Client: A tyrosine on a target loop is ringed by heavy-chain residues. The target is a Halococcus protein containing a halobacterial output domain: MSTTESLTNRERVENALAALLETDENGNSYRYFRASDLNDIDPEVSGAIAGSHLPTIEEESPLSNGLVVDRYTDTDCGPTLWTVRREQ
The starting antibody Fv is: VH: QVQLVQSGAEVKKPGASVKVSCKASGYTFRYHPLNWVRQAPGQGLEWMGWISPMLGLTNYAQKVQGRVTMTADTSTSTAYMDLRSLRSDDTAVYYCAREYLRIDGDIREYIDVWGQGTTVTVSS VL: DIVMTQTPLSLSVTPGQPASISCKSSQSLLDSNGFTLLYWYLQKPGQPPQLLIYEASNRYSGVPDRFSGSGSGTDFTLKISRVEAEDVGIYYCMQNLKLPYTFGQGTKVEIK

A model of the two together, with the target as the first chain:
């Protein structure tokens, strides 16, 4: 039996975002991240994969599981900075 | 260059409210959280809460929960702290303080720049 | 809440002599990325606090090298190698590992 539980790239990004929130140590209920930081959580989520999905995830926030993604715009710094939190 | 300029001293009676303003300049206001910290006469520093102007999120210290509202107006780069139902033990200097978000490498945050303080005196 | 305990609460120091301030936290201040989230502030008379040391041991921009921070886990020290008149004020340690942010009680440094 070939059971391939195949997640789409979008699903992998969403799962990585939820997992990132669970590493929040200080109780702020949100995390800052760059697209490339999700690779530390899921090796199959490259910065390019994350970056291609994050704008749409932001636009669709809050997601059905309560995730909210927002973009920071800081033209004086390197890659785009994002935040993720749960609605509440 | 980074500056936080607060509103002037206030004298209030018990039961009143006070709204302290904090105008930011020299940085992108909405990207950095802003903390409020108070200091009663002759006492140490007490964190009251913070606001993320970008996210519209706030966190309040339990001691002031229910009596404080922190807001931010990104169009004027100004944060506000409204403390209600004032008591004599709310007499203090109130500071706003920027939480610098550092993103070169691992992401870190720390309070680096403080406003000049606003003295609030609550007396009958 | 993380309790921050400073000792001593008051120091009287001869100019040019060293000073040392201890801060002890009720739990480790090491975060998951290996940073120690301990900060030192100086509040000079009539002024707001100013940042001296971030992440236990790093001097903030413009802070003279006579100030040094050390320690790890729960025990931290601020040292001033040669106290000058401008160093008078109240020194606070602070943690931002967990909300609420908490400060030590303060250590008043005076010149005798």

Consultant: That tyrosine is Y72. Numbering is sequential along each chain; antibody residues are marked heavy or light, and unmarked ones are the target's. All structures and outcomes here come from computation rather than experiment.

Client: Does heavy Y31F/I107S with light L99E/Y101I lose affinity?

Consultant: Yes, the predicted loss is large. No reliable binding mode emerges, so blame is unclear. The swaps remove heavy Y31's hydroxyl beside T73, shrink heavy I107 against Y32, F33 and R34, and alter both light residues near N28.

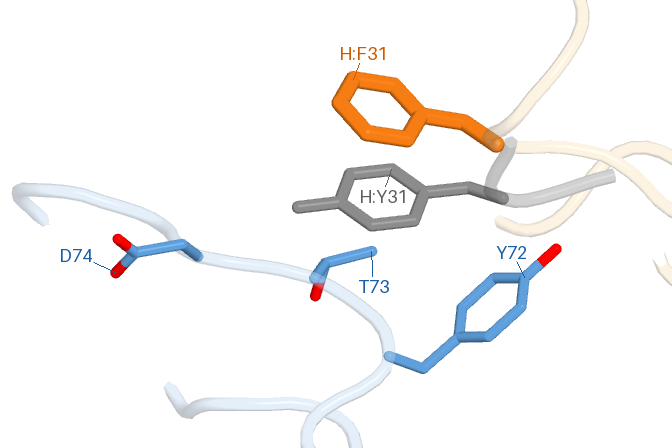
Heavy Y31F beside Y72, T73 and D74, with old side chains gray, new ones orange and target residues blue. Throughout, dashed lines are the polar contacts of just the one model drawn; the discussion ignores those that don't recur across predictions.

Client: Is heavy I103V with light L97R a gain in affinity?

Consultant: Yes, predicted affinity improves, and both carry forward. In CDR-L3, leucine only grazes E25, whereas arginine forms a salt bridge and hydrogen-bonds to its backbone, plausibly driving the gain. In CDR-H3, valine loses C77 but keeps L81 and the backbone bond to R34.

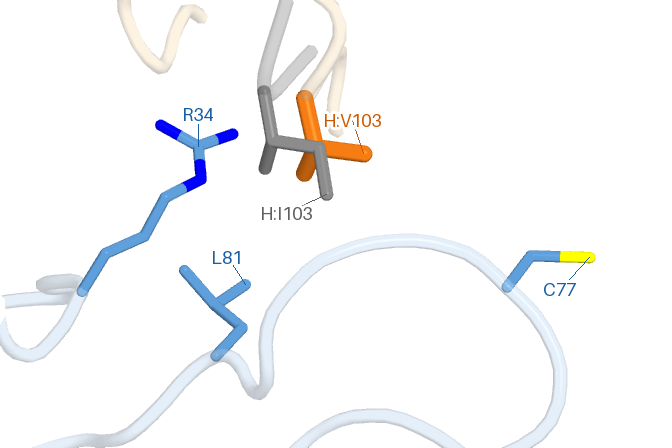
Heavy I103V beside R34, C77 and L81.

Client: Does heavy H32V/L101F strengthen or weaken the complex?

Consultant: It weakens it greatly in the model, leaving no dependable pose. Heavy H32 merely brushes Y72, but heavy L101 nestles against Y32 and Y72, where phenylalanine may not fit.

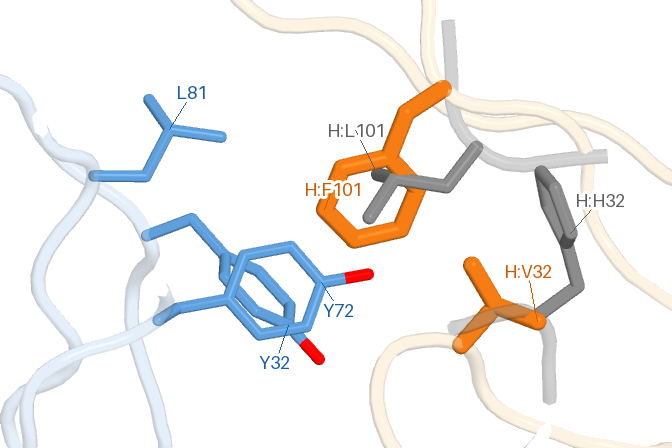
Heavy H32V/L101F beside Y32, Y72 and L81.

Client: Is heavy L57E/I107F a worse binder than the best design so far?

Consultant: Yes, it is predicted to bind far worse, with uncertain placement. Glutamate replaces a greasy contact with Y30, and phenylalanine may crowd heavy I107's niche among Y32, F33, R34 and L81.

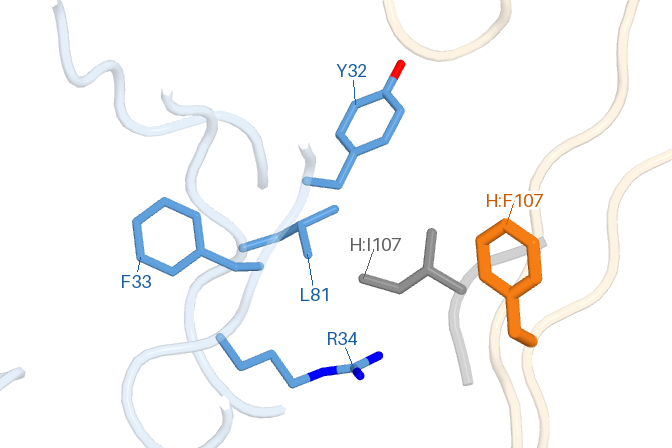
Heavy I107F, overlaid on the earlier design's pose, beside Y32, F33, R34 and L81.

Client: Does heavy S52N/V103Y lose affinity?

Consultant: No, it gains predicted affinity and becomes the best design so far. In CDR-H2, serine hardly reaches Y72; asparagine hydrogen-bonds to Y30, Y32 and Y72, its amide suiting their hydroxyls. Heavy Y103 keeps valine's contacts and adds T73. Either swap may contribute.

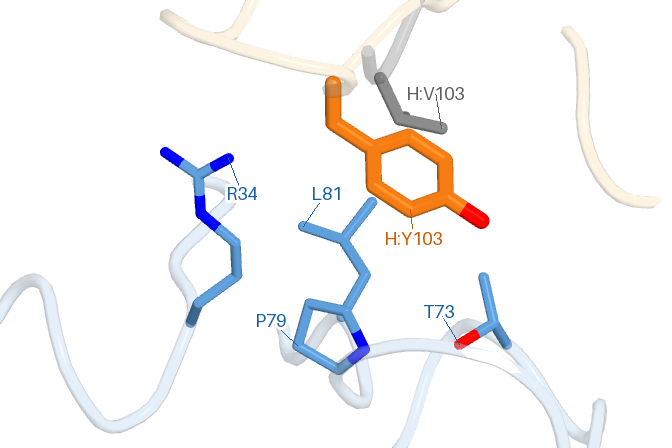
Heavy V103Y beside R34, T73, P79 and L81.

Client: Does heavy Y31M/L57G with light S32T/R97Y improve affinity?

Consultant: No, predicted affinity drops steeply, and the pose is unresolved. The swaps remove the side chains that bond to D74, cover Y30 and pair with E25's charge, so several causes are plausible.

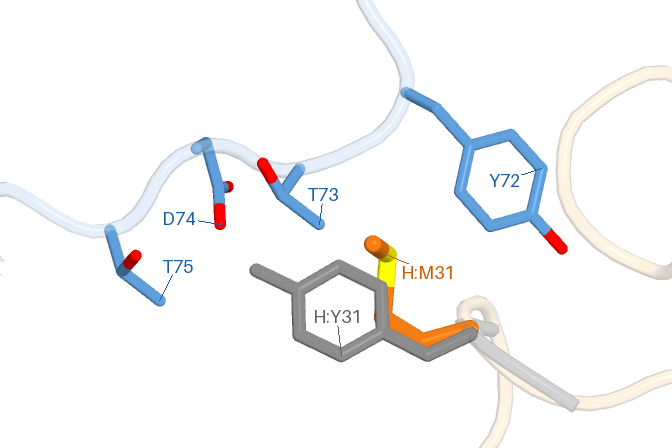
Heavy Y31M, overlaid on the earlier design's pose, beside Y72, T73, D74 and T75.

Client: Does heavy G105H with light S32T/R97I/K98R strengthen or weaken binding?

Consultant: It weakens modelled binding. Heavy H105 retains the backbone bond to R34, and light T32 and light R98 still bond to E25. Isoleucine, however, cannot make the salt bridge, and heavy R30 and heavy Y31 lose their bonds to D74.

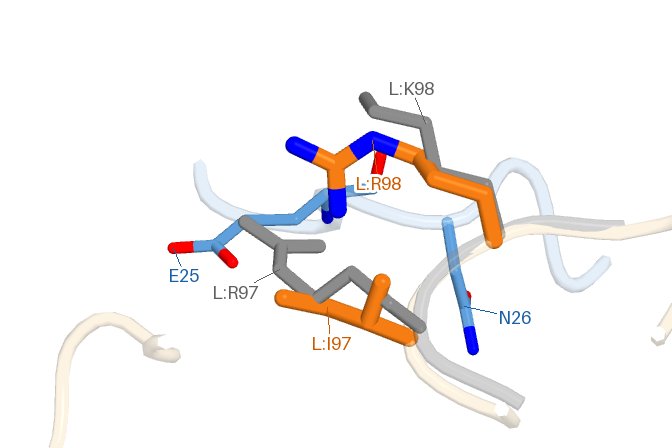
Light R97I/K98R beside E25 and N26.

Client: Is the antibody worse after heavy H32Y with light L99K?

Consultant: Yes, far worse by prediction. Heavy position 32 still only skims Y72. Lysine loses light L99's backbone bond to N26 and most of its contact with N28. Light R97 gains a bond to N26, but the D74 bonds disappear again.

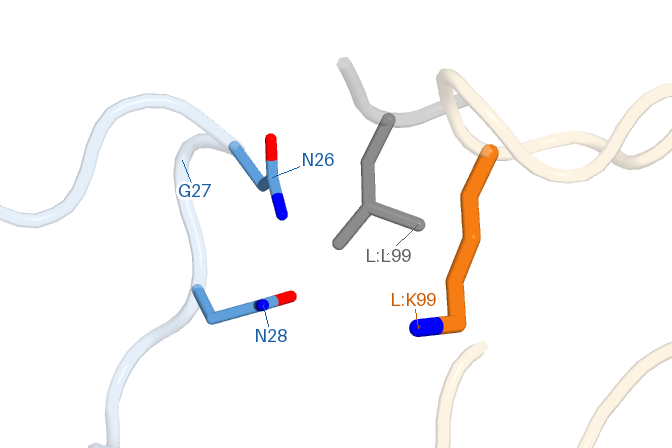
Light L99K beside N26, G27 and N28.

Client: Does heavy L55V/Y103F/D106L with light R97S lose affinity?

Consultant: Yes, the computed loss is large, without a trustworthy pose. Valine may be too short to span Y30, D70, Y72 and T83 as heavy L55 does, and serine gives up the charge facing E25. The other swaps cannot be judged separately.

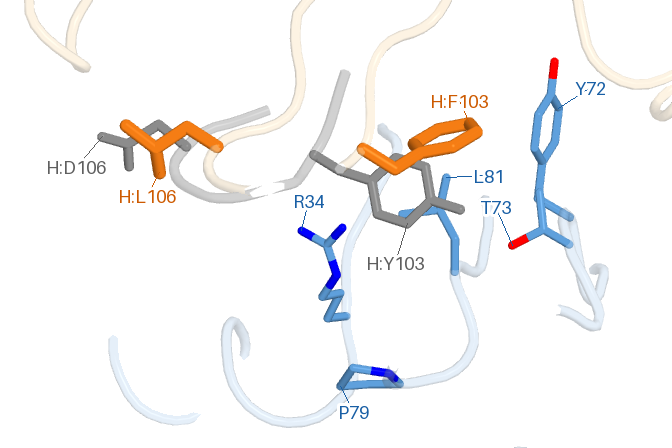
Heavy Y103F/D106L beside R34, Y72, T73, P79 and L81.

Client: Does heavy Y103W/I107L bring an affinity gain?

Consultant: No, it sharply reduces predicted affinity. Tryptophan rests against R34 but loses the backbone bond, along with T73 and L81. Leucine keeps only Y32 of isoleucine's neighbors. Shape seems to matter here beyond hydrophobicity.

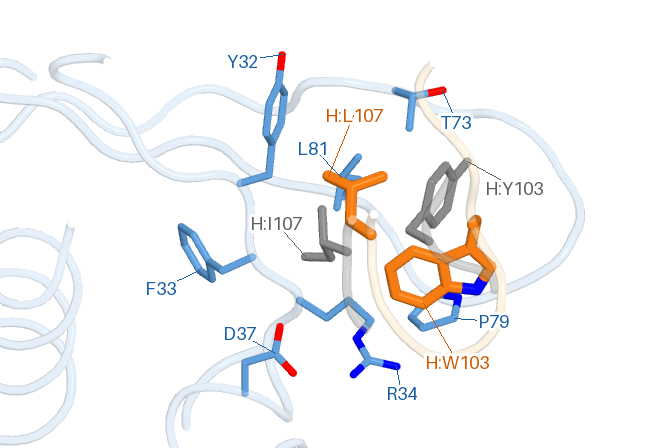
Heavy Y103W/I107L beside Y32, F33, R34, D37, T73, P79 and L81.

Client: Does heavy Y31H/D106Y strengthen or weaken the complex?

Consultant: It is predicted to weaken it. In CDR-H1, histidine holds Y72 and T73 but drops tyrosine's bonds to D74, perhaps for lack of reach. Heavy Y106 finds no lasting partner, while heavy R30's salt bridge and heavy Y103's bond to R34 vanish.

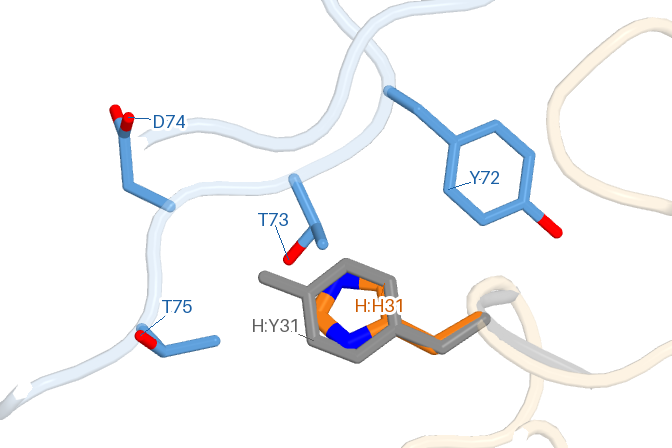
Heavy Y31H beside Y72, T73, D74 and T75.

Client: Is heavy P33L/L101T/Y103L with light L99Y worse than the best design so far?

Consultant: Yes, modelled binding is much worse. Threonine largely gives up heavy L101's contacts with Y32, Y72 and L81, and heavy N52 loses its bond to Y32. Light Y99 trades the N26 backbone bond for one to N28. Heavy L103 preserves tyrosine's contacts, and heavy L33 stays marginal.

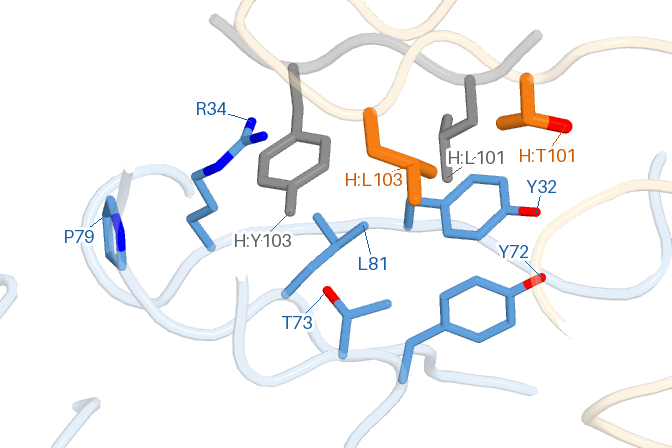
Heavy L101T/Y103L beside Y32, R34, Y72, T73, P79 and L81.

Client: Does heavy P33N/M54N/D106P/E109T lose affinity?

Consultant: No, predicted affinity rises, and these swaps are kept. Heavy N33 hydrogen-bonds to Y30, which proline only brushes. Heavy N54 lies against Y72 like methionine but also bonds to its backbone. Those bonds may outweigh the Y32 contact lost with heavy E109. Heavy position 106 remains peripheral.

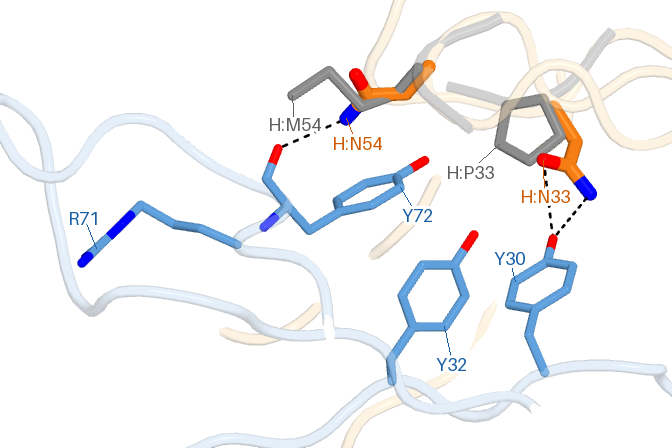
Heavy P33N/M54N beside Y30, Y32, R71 and Y72.

Client: Is heavy Y103T with light L99Y a gain in affinity?

Consultant: No, computed affinity falls. Threonine keeps the R34 bond and L81 contact. Light Y99 again bonds to N28 while surrendering the N26 backbone bond, making it the likelier cause.

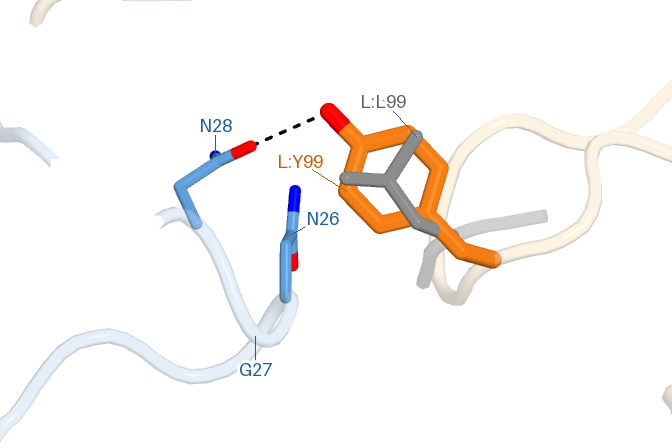
Light L99Y beside N26, G27 and N28.

Client: Does heavy N33Y/L101F strengthen or weaken binding?

Consultant: It greatly weakens predicted binding, and no credible pose remains. The amide bonding to Y30 is gone, and both rings may crowd the target's tyrosines.

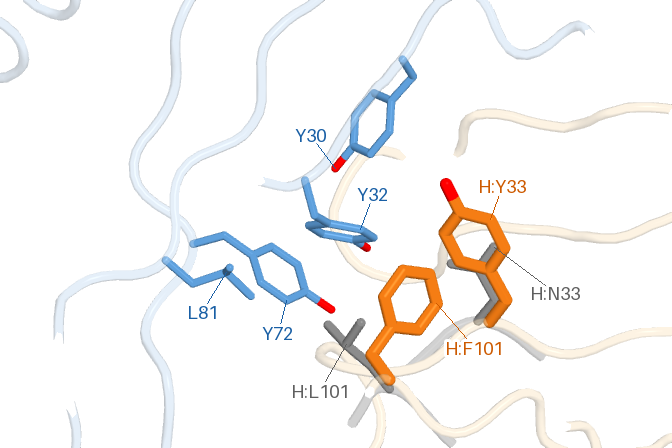
Heavy N33Y/L101F beside Y30, Y32, Y72 and L81.

Client: Which design comes out best?

Consultant: The one from round 13, with heavy P33N/S52N/M54N/I103Y/D106P/E109T and light L97R. It is predicted to bind far better than the start, with a confidently modelled interface: VH: QVQLVQSGAEVKKPGASVKVSCKASGYTFRYHNLNWVRQAPGQGLEWMGWINPNLGLTNYAQKVQGRVTMTADTSTSTAYMDLRSLRSDDTAVYYCAREYLRYDGPIRTYIDVWGQGTTVTVSS VL: DIVMTQTPLSLSVTPGQPASISCKSSQSLLDSNGFTLLYWYLQKPGQPPQLLIYEASNRYSGVPDRFSGSGSGTDFTLKISRVEAEDVGIYYCMQNRKLPYTFGQGTKVEIK

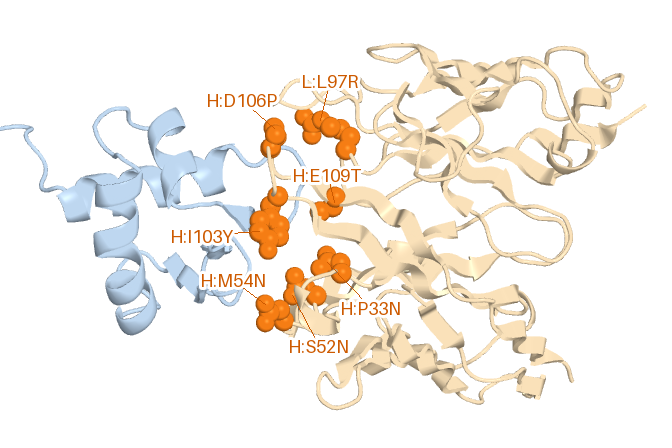
The final complex, with the target pale blue, the binder pale orange and changed side chains as orange spheres.

Client: What does this target want from a binder?

Consultant: The predictions favor small amides at heavy 33, 52 and 54, hydrogen-bonding around Y30, Y32 and Y72. They favor aliphatic packing alongside, from leucines at heavy 55, 57 and 101 and isoleucine at heavy 107. Arginines suit the flanking acids: light R97 for E25, and heavy R30, helped by heavy Y31, for D74. Backbone bonds run from heavy 103 and 105 to R34, and from light L99 to N26.

Because swaps come in groups, individual credit is inferred. Still, the predictions argue against resizing heavy 101 or 107, tryptophan at heavy 103, replacing heavy Y31 or light L99, and removing the positive charge at light 97.